The starting design is a 124-residue nanobody directed at a cupin domain-containing protein from Clostridia. The target sequence may represent only one domain of that protein.

Target sequence: MYQTIVKKIDDEKWVKNPIHREVYLNTLLDENENQNVIVRLAKILPGGEILPHTHKNQETFYFLEGEGSVLINGERKRVKKGELVNAPAGCEHGILNDTSEEILLYCVFSPIQ

Starting nanobody: DVQLVESGGGLVHPGGSLRLSCAASGRTSILYLMGWFRQAPGKDREFVAAIDLSDDGTYYADSVQGRFTISRDNDKNSVYLQMNSLKPEDTAVYYCAAGKPRSRASEDFTLDYWGRGTQVTVSS

Here is the predicted structure of the unmutated complex.
Amino acid sequence: MYQTIVKKIDDEKWVKNPIHREVYLNTLLDENENQNVIVRLAKILPGGEILPHTHKNQETFYFLEGEGSVLINGERKRVKKGELVNAPAGCEHGILNDTSEEILLYCVFSPIQ
Amino acid sequence: DVQLVESGGGLVHPGGSLRLSCAASGRTSILYLMGWFRQAPGKDREFVAAIDLSDDGTYYADSVQGRFTISRDNDKNSVYLQMNSLKPEDTAVYYCAAGKPRSRASEDFTLDYWGRGTQVTVSS
């Protein structure tokens, strides 16, 4: 049974992603707590990268801190704090942190199908 | 539990090709990601390529993009790495790795299982 909850970032739950370069994930809401979406924070250290990829989840990510080079529709564009990117299912995307500061993202994943 | 066995390594001239194979056995139904990492002498282990077994999404390191292709055989619990246009810089021990999902979100994996590695040497 789902209930109204309040979540706070738990710094002990950061987990290094084994595929991307210097990317850490921290899940705030999972499928046991939200019927429709998974919510995560993502942290990209300087020089790190979420590699170009596709997946069946639609993903929305909002830049809480930092800026980077985001692959959008086959082209790289600068995206920074206060901006949001929505990657529909199957659309290639990636984020390179080519700066000296961390990138912090608020990410929402819609379920497959 | 889960065992990973690599094969297909060897010595090849620059510009040549090799095809690596990784066979998974044991409790393979728990796996959601399989892929390849490599380690050259004196360097840290680095990511090469991976395939998400749930949706066949593929991932490649920049250094191998366009030259290497990862694929799988759904019925045999095996993944393959076709390595074309090999360079001396590709010389390394190549490890197969596999992992379980941590959640239903894409890219939320652990890499719990590792093979023993297979040597690839690219030399004139």

Nothing here is measured in the laboratory: all structures and outcomes are computational predictions. Numbering is sequential along each chain rather than by an antibody scheme, and every change is made in the binder.

Most contacts come from the binder's third complementarity-determining region (CDR3), which lies across target loops and strands. Its Ser106 hydrogen-bonds to target Arg40 and Asn57, and its Glu107 to target Asn17, His20 and His53. Binder Leu33 (CDR1), Phe47 (framework) and Tyr59 (CDR2) gather around target Ile19. Each variant is built on the running best and compared with it, beginning with this design.

The first variant changes Tyr59 to Thr and Leu111, in CDR3, to Val. The tyrosine rests against target Ile19, His20 and His53, and the leucine against target Pro18. Predicted affinity is lower, and the starting design stays. No reliable binding mode emerges. Both replacements are shorter and may fail to reach the target, although their effects cannot be separated.

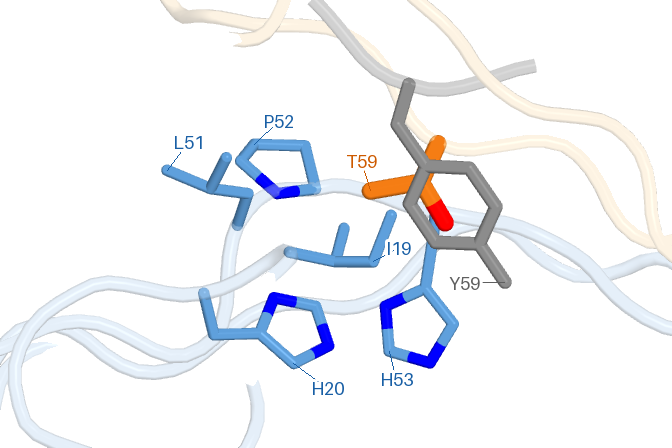
Tyr59 to Thr near target Ile19, His20 and His53, with the old side chain gray, the new one orange and target residues blue. Only one of the repeated predictions is pictured each time, with dashes for its possible hydrogen bonds; the text counts only contacts that most of the models share.

Leu111, the contact with target Pro18, is next changed to Pro on its own. This variant comes out behind in the prediction and is dropped. Its placement on the target is uncertain. Proline has less reach than leucine and restricts the backbone, either of which could unsettle this end of CDR3.

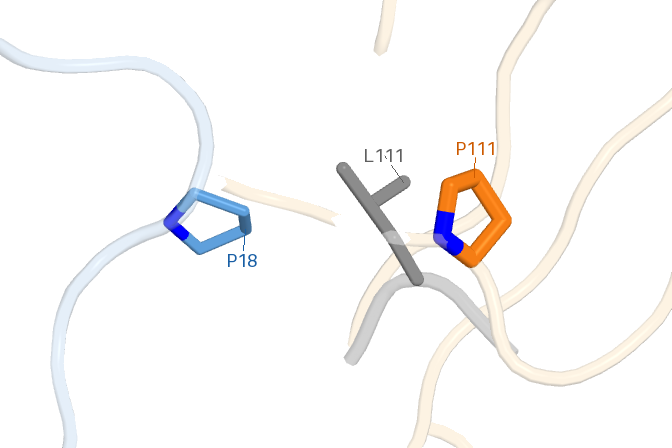
Leu111 to Pro beside target Pro18.

Another variant pairs Tyr59 to Leu, at the contact with target Ile19, His20 and His53, with Phe109 to Ile, at a CDR3 position that only grazes target Pro18. The pair is predicted to be damaging and is not kept. The complex cannot be modelled with confidence. Two aromatic rings are lost together, and either could be responsible.

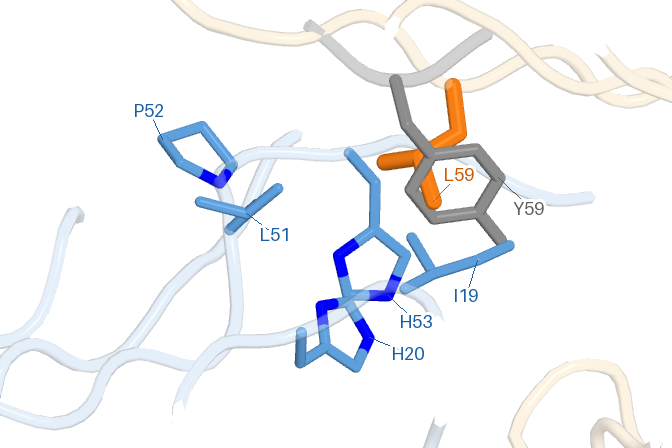
Tyr59 to Leu among target Ile19, His20, Leu51 and His53.

In CDR3, Arg104 lies against target Glu31 and forms a salt bridge with it. Changing Arg104 to Tyr gives lower predicted affinity, so the arginine remains. There is no dependable pose to inspect. Loss of the charge pair may contribute, as may the difficulty of fitting a rigid ring where a flexible chain lay.

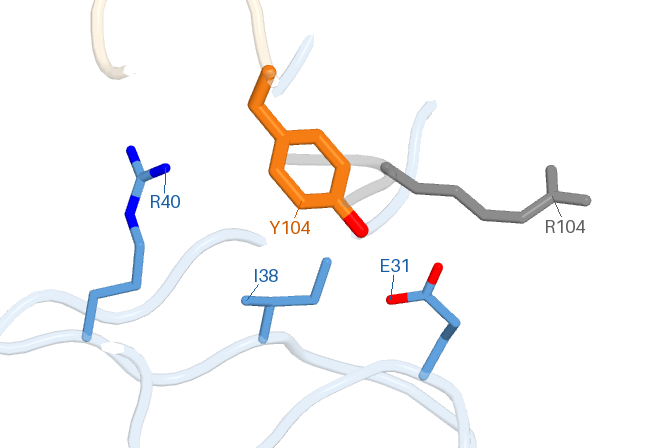
Arg104 to Tyr, laid onto the earlier design's pose, with target Glu31, Ile38 and Arg40.

Tyr32 to Glu, in CDR1, is combined with Glu107 to Asp. Tyr32 has no consistent contact with the target, while Glu107 hydrogen-bonds to target His20 and His53 and, through a backbone bond, to Asn17. Predicted affinity is higher, and this variant becomes the running best. Asp107 keeps the bonds to target Asn17 and His20 and now leans on His20 instead of His53, while binder Ser106 gains contact with target Phe109. The shorter acid may let the loop sit closer, though Glu32, which also makes no steady contact, could help indirectly.

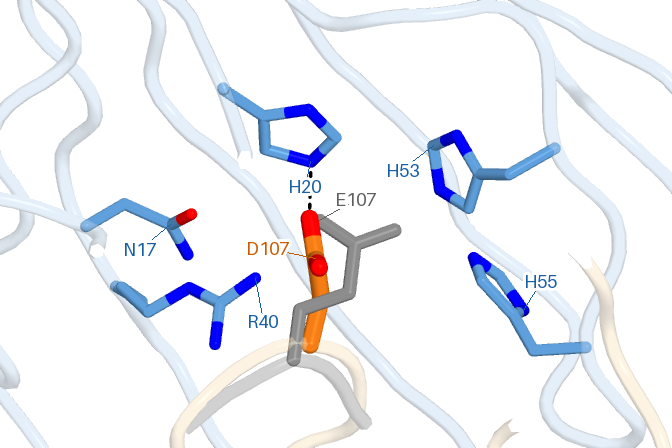
Glu107 to Asp with target Asn17, His20, Arg40, His53 and His55.

Ser106 now touches target His55 and Phe109, hydrogen-bonds to Asn57 and makes a backbone bond to Arg40. Changing Ser106 to Leu is predicted to be damaging, and the running best stands. The variant finds no well-defined position on the target. Leucine may simply be too bulky for this site.

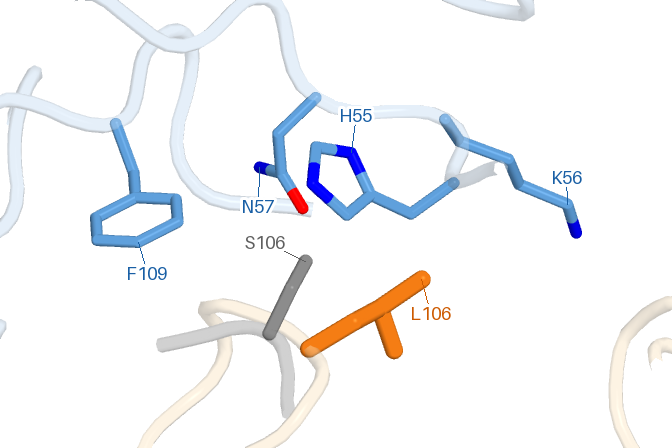
Ser106 to Leu near target His55, Asn57 and Phe109.

Tyr59 to Leu is then tested with Arg102 to Ala. The tyrosine still meets target Ile19, His20 and His53, and the CDR3 arginine lies on target Val15. The variant comes out far behind in the prediction and is discarded. No trustworthy pose results. Trimming two separate contacts may leave too little to hold the binder in place.

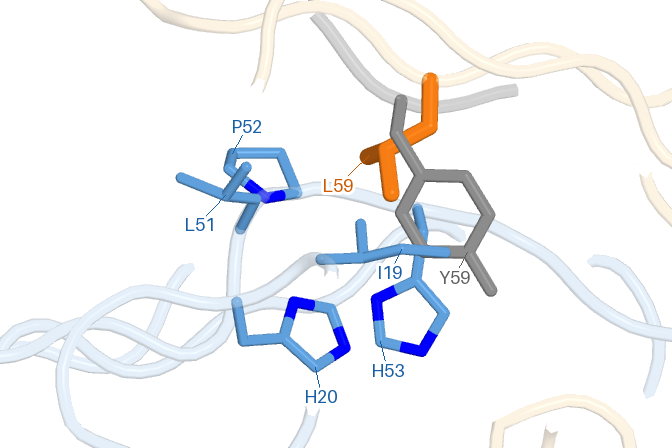
Tyr59 to Leu beside target Ile19, His20 and His53.

The next change is Ser106 to Pro, at the residue that meets target Arg40, His55, Asn57 and Phe109. It is predicted to be advantageous and joins the running best. Pro106 retains the backbone bond to target Arg40 and nestles against His55, Asn57 and Phe109, giving up the hydrogen bond to Asn57. Its compact ring probably fills a space too small for leucine and may also steady the loop.

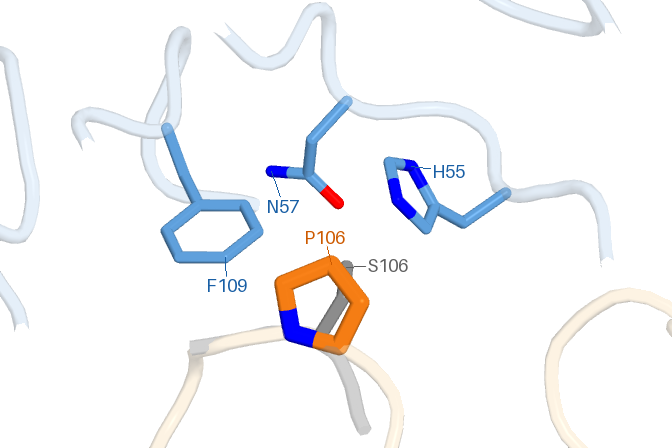
Ser106 to Pro with target His55, Asn57 and Phe109.

Arg104 to His accompanies Leu111 to Phe. In the running best, Arg104 touches target Glu31 and Ile112 and hydrogen-bonds to the backbone of Gln113, while Leu111 covers target Pro18. Predicted affinity is much lower, and neither change is kept. His104 hydrogen-bonds to target Glu31 but no longer reaches Ile112 or Gln113, and Phe111 touches target Ile19 as well as Pro18. These contacts do not readily explain so large a drop, although either ring might strain the loop.

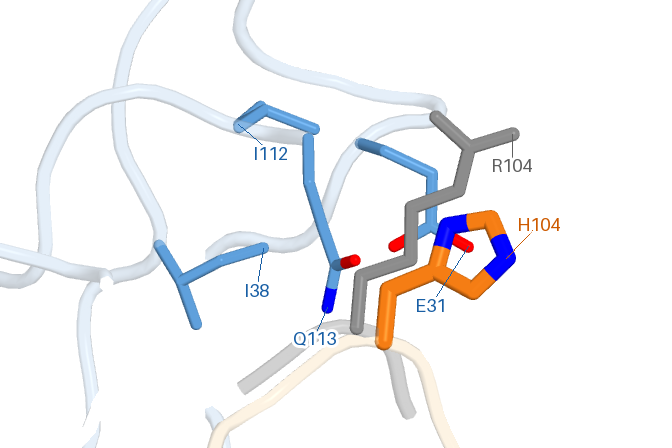
Arg104 to His with target Glu31, Ile38, Ile112 and Gln113.

Two CDR3 residues are changed together, Ala105 to Ile and Asp107 to Leu. The alanine sits against target Ile38, and the aspartate bonds to target Asn17 and His20. This pair is predicted to be severely damaging and is set aside. The binding mode becomes uncertain. Leucine cannot make side-chain hydrogen bonds, and isoleucine may crowd the target strand, so either could contribute.

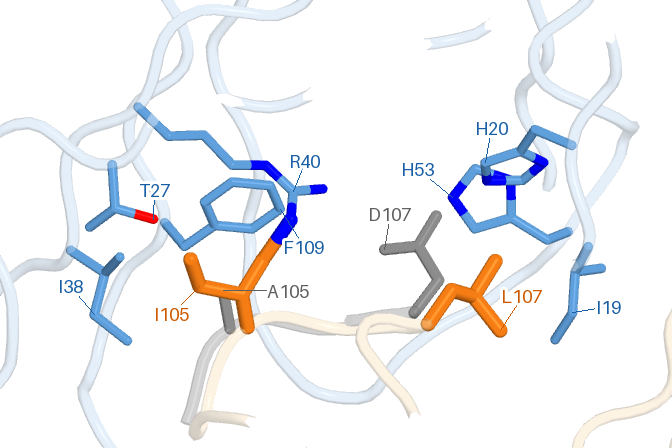
Asp107 to Leu and Ala105 to Ile near target His20, Ile38, Arg40 and His53.

Leu33 to Phe alters the CDR1 contact with target Ile19. The variant comes out behind in the prediction, leaving leucine in place. Phe33 has no stable target contact, although binder Phe109 now meets target Pro18. The larger ring apparently cannot occupy the leucine's place against target Ile19.

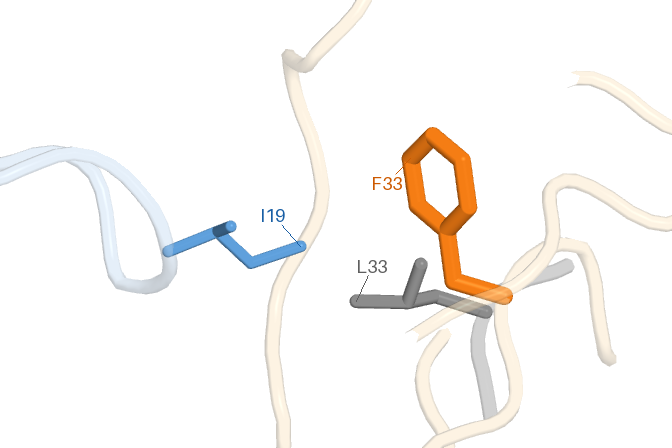
Leu33 to Phe beside target Ile19.

Asp55 to Thr, in CDR2, is paired with Asp107 to Asn. Asp55 lies against target Lys56, and Asp107 bonds to target Asn17 and His20. Predicted affinity falls, and both aspartates are retained. Thr55 loses steady contact, while Asn107 keeps the backbone bond but turns from target His20 to His53. Binder Tyr59 gains target Leu51, and binder Arg102 leaves target Val15. Removing two negative charges near basic target residues is a plausible cause.

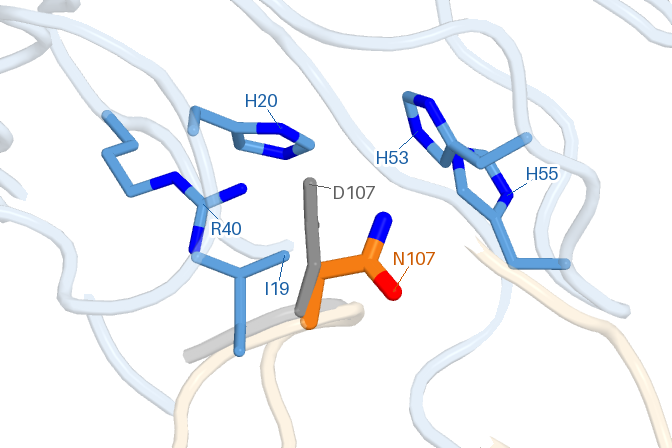
Asp107 to Asn with target His20, Arg40, His53 and His55.

Asp108, in CDR3, only brushes target Arg40. The change of Asp108 to Tyr is predicted to be damaging and is not adopted. Tyr108 does reach the strand residue Leu25 of the target, but this hydrophobic contact may not make up for losing an acid near the arginine.

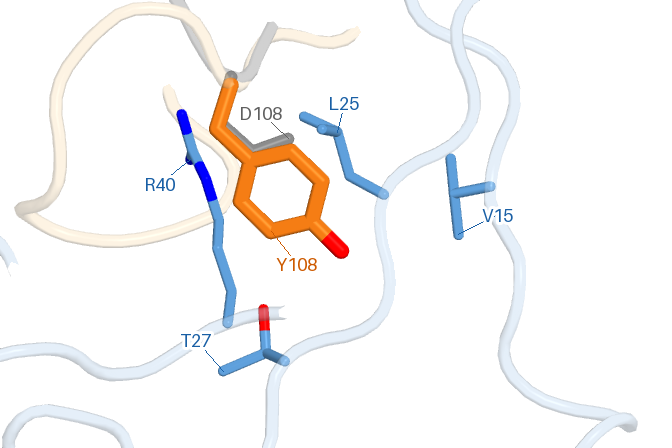
Asp108 to Tyr with target Val15, Leu25, Thr27 and Arg40.

Within CDR2, Ser54 to Arg is combined with Tyr59 to Leu. The serine has marginal contact with target Lys56, and the tyrosine spans target Ile19, His20 and His53. This variant comes out behind the running best in the prediction and is dropped. Arg54 finds no lasting partner, Leu59 touches target Ile19 and Leu51 but neither histidine, and binder Phe109 loses its contact with target Ile19. A ring may be needed to cover the histidines, though position 59 is never changed alone.

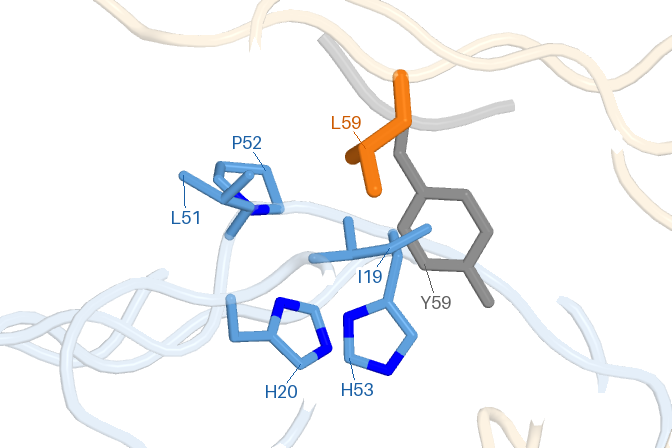
Tyr59 to Leu with target Ile19, His20, Leu51 and His53.

Lys100 to Arg and Phe109 to Tyr are both conservative CDR3 changes. The lysine makes no regular target contact, and the phenylalanine rests on target Ile19. Together they come out ahead in the prediction and are carried forward. Arg100 also stays clear of the target, and Tyr109 only skims target Pro18 and Ile19, so their own contacts do not explain the gain. The new running best has salt bridges from binder Asp107 to target Arg40 and from binder Asp62 to target Arg21, which may reflect an indirect effect.

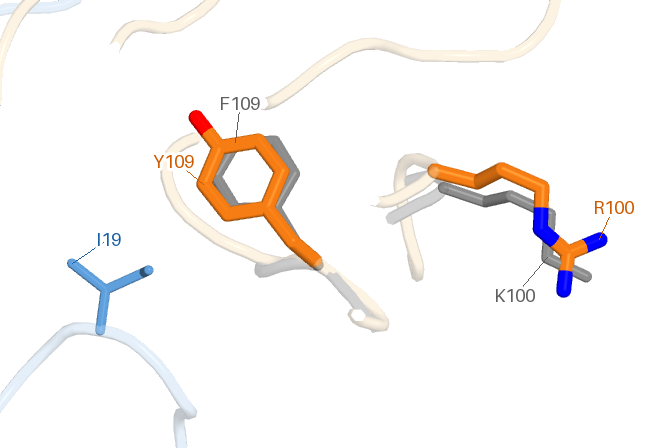
Phe109 to Tyr and Lys100 to Arg, with target Ile19.

Leu33 to Ile and Arg102 to Tyr alter the contacts with target Ile19 and Val15, respectively. Predicted affinity is lower, so the running best is unchanged. Both new residues keep those partners, but the salt bridges made by binder Asp62 and Asp107 disappear, and binder Asp108 pairs with target Arg40 instead. A small shift in seating may account for the result.

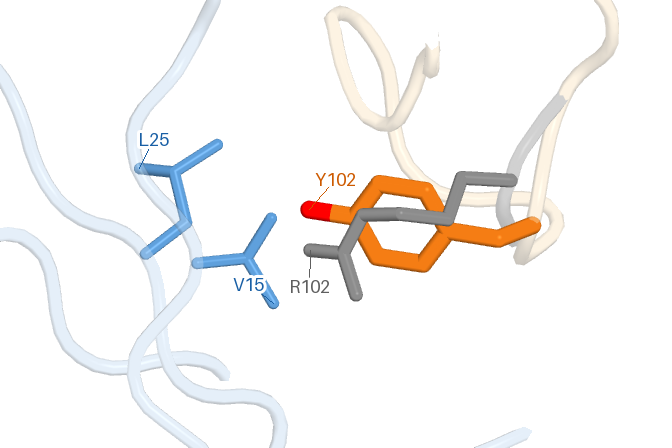
Arg102 to Tyr with target Val15 and Leu25.

Pro106 to Ser is tested with Asp107 to Glu. The proline touches target His55, Asn57 and Phe109, while the aspartate bonds to target Asn17, His20, His53 and Arg40. The variant falls far behind in the prediction and is not kept. Ser106 hydrogen-bonds to target Asn57 but lacks the proline's packing. Glu107 keeps its hydrogen bonds, yet cedes the Arg40 salt bridge to binder Asp108 and approaches the negative charge of target Glu59. Looser packing and repulsion could both contribute.

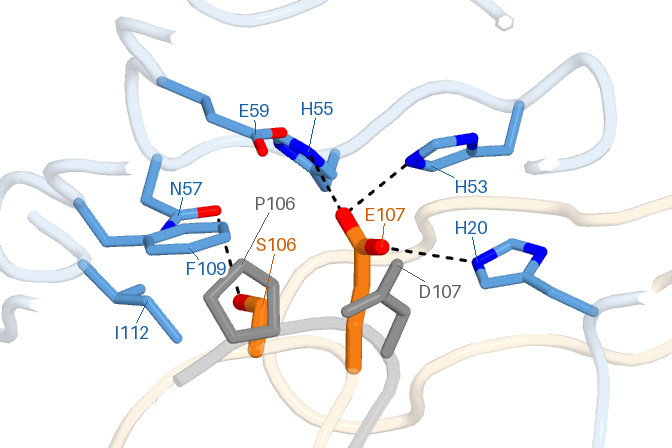
Asp107 to Glu and Pro106 to Ser near target His20, His53, Asn57, Glu59 and Phe109.

Ser54 to Asp is paired with Arg104 to Ser. Ser54 scarcely reaches target Lys56, whereas Arg104 engages target Glu31, Ile112 and Gln113. The pair is predicted to be tolerated, with about the same affinity, and does not replace the running best. Asp54 makes no steady contact. Ser104 hydrogen-bonds to target Glu31 and touches Ile38, and binder Ala105 gains contact with target Arg40. A small polar residue can apparently substitute for the arginine, at least in this combination.

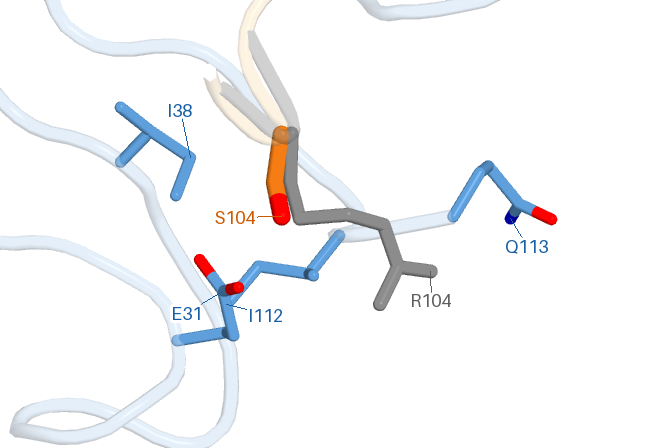
Arg104 to Ser with target Glu31, Ile38, Ile112 and Gln113.

Asp55 to Ser is combined with Asp107 to Thr. Asp55 lightly touches target His55 and Lys56, while Asp107 bonds to target Asn17, His20, His53 and Arg40. Predicted affinity is far lower, and the variant is discarded. Ser55 just grazes target Thr54. Thr107 keeps the backbone bond and lies against target His53, but loses both histidine hydrogen bonds and the salt bridge. That loss is the likelier cause, although the change at 55 may add to it.

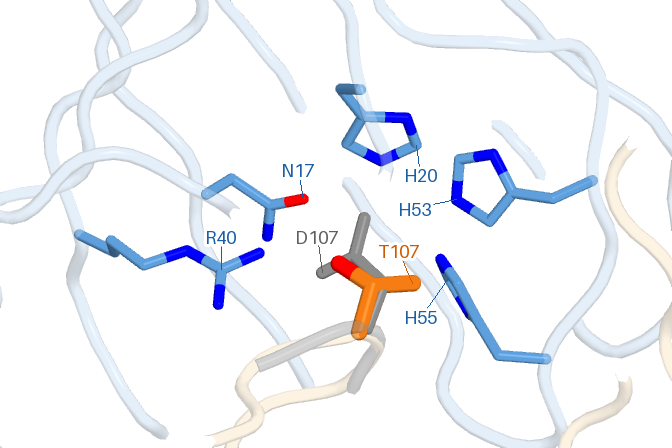
Asp107 to Thr with target Asn17, His20, Arg40 and His53.

The best design overall carries Tyr32 to Glu, Lys100 to Arg, Ser106 to Pro, Glu107 to Asp and Phe109 to Tyr. Its predicted affinity is much higher than that of the starting design, and its interface is modelled with confidence.

Final nanobody: DVQLVESGGGLVHPGGSLRLSCAASGRTSILELMGWFRQAPGKDREFVAAIDLSDDGTYYADSVQGRFTISRDNDKNSVYLQMNSLKPEDTAVYYCAAGRPRSRAPDDYTLDYWGRGTQVTVSS

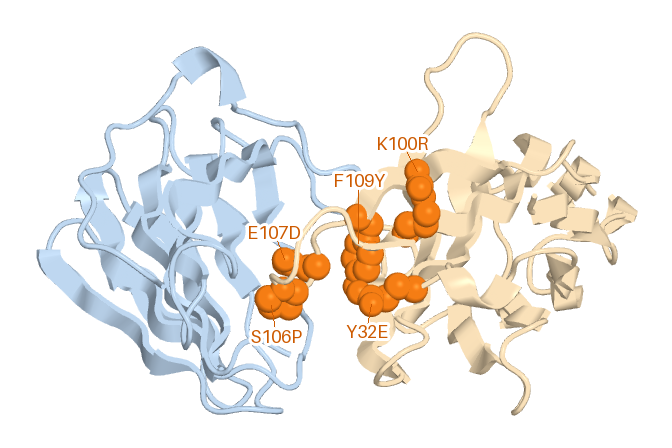
The final complex, with the target pale blue, the binder pale orange and side chains that differ from the start as orange spheres.

Against this target, the predictions favor a compact CDR3 core: proline at binder position 106 against target His55, Asn57 and Phe109, with Ala105 beside it on target Ile38 and Phe109. At 107 they favor a short acid that can reach target His20, His53 and Arg40, although that position is only changed alongside others. Around target Pro18 and Ile19, they favor binder Leu33, Leu111 and an aromatic Tyr59, with Phe47 an untested part of the same patch. Binder Arg102 covers target Val15, and position 104 appears to accept arginine or serine next to target Glu31.

The predictions disfavor leucine at 106, phenylalanine at 33, proline at 111, and tyrosine at 104 or 108. Variants that shorten Tyr59 or replace Asp107 also consistently come out behind. The modelled interface rewards close fit and well-placed charge more than added hydrophobic bulk.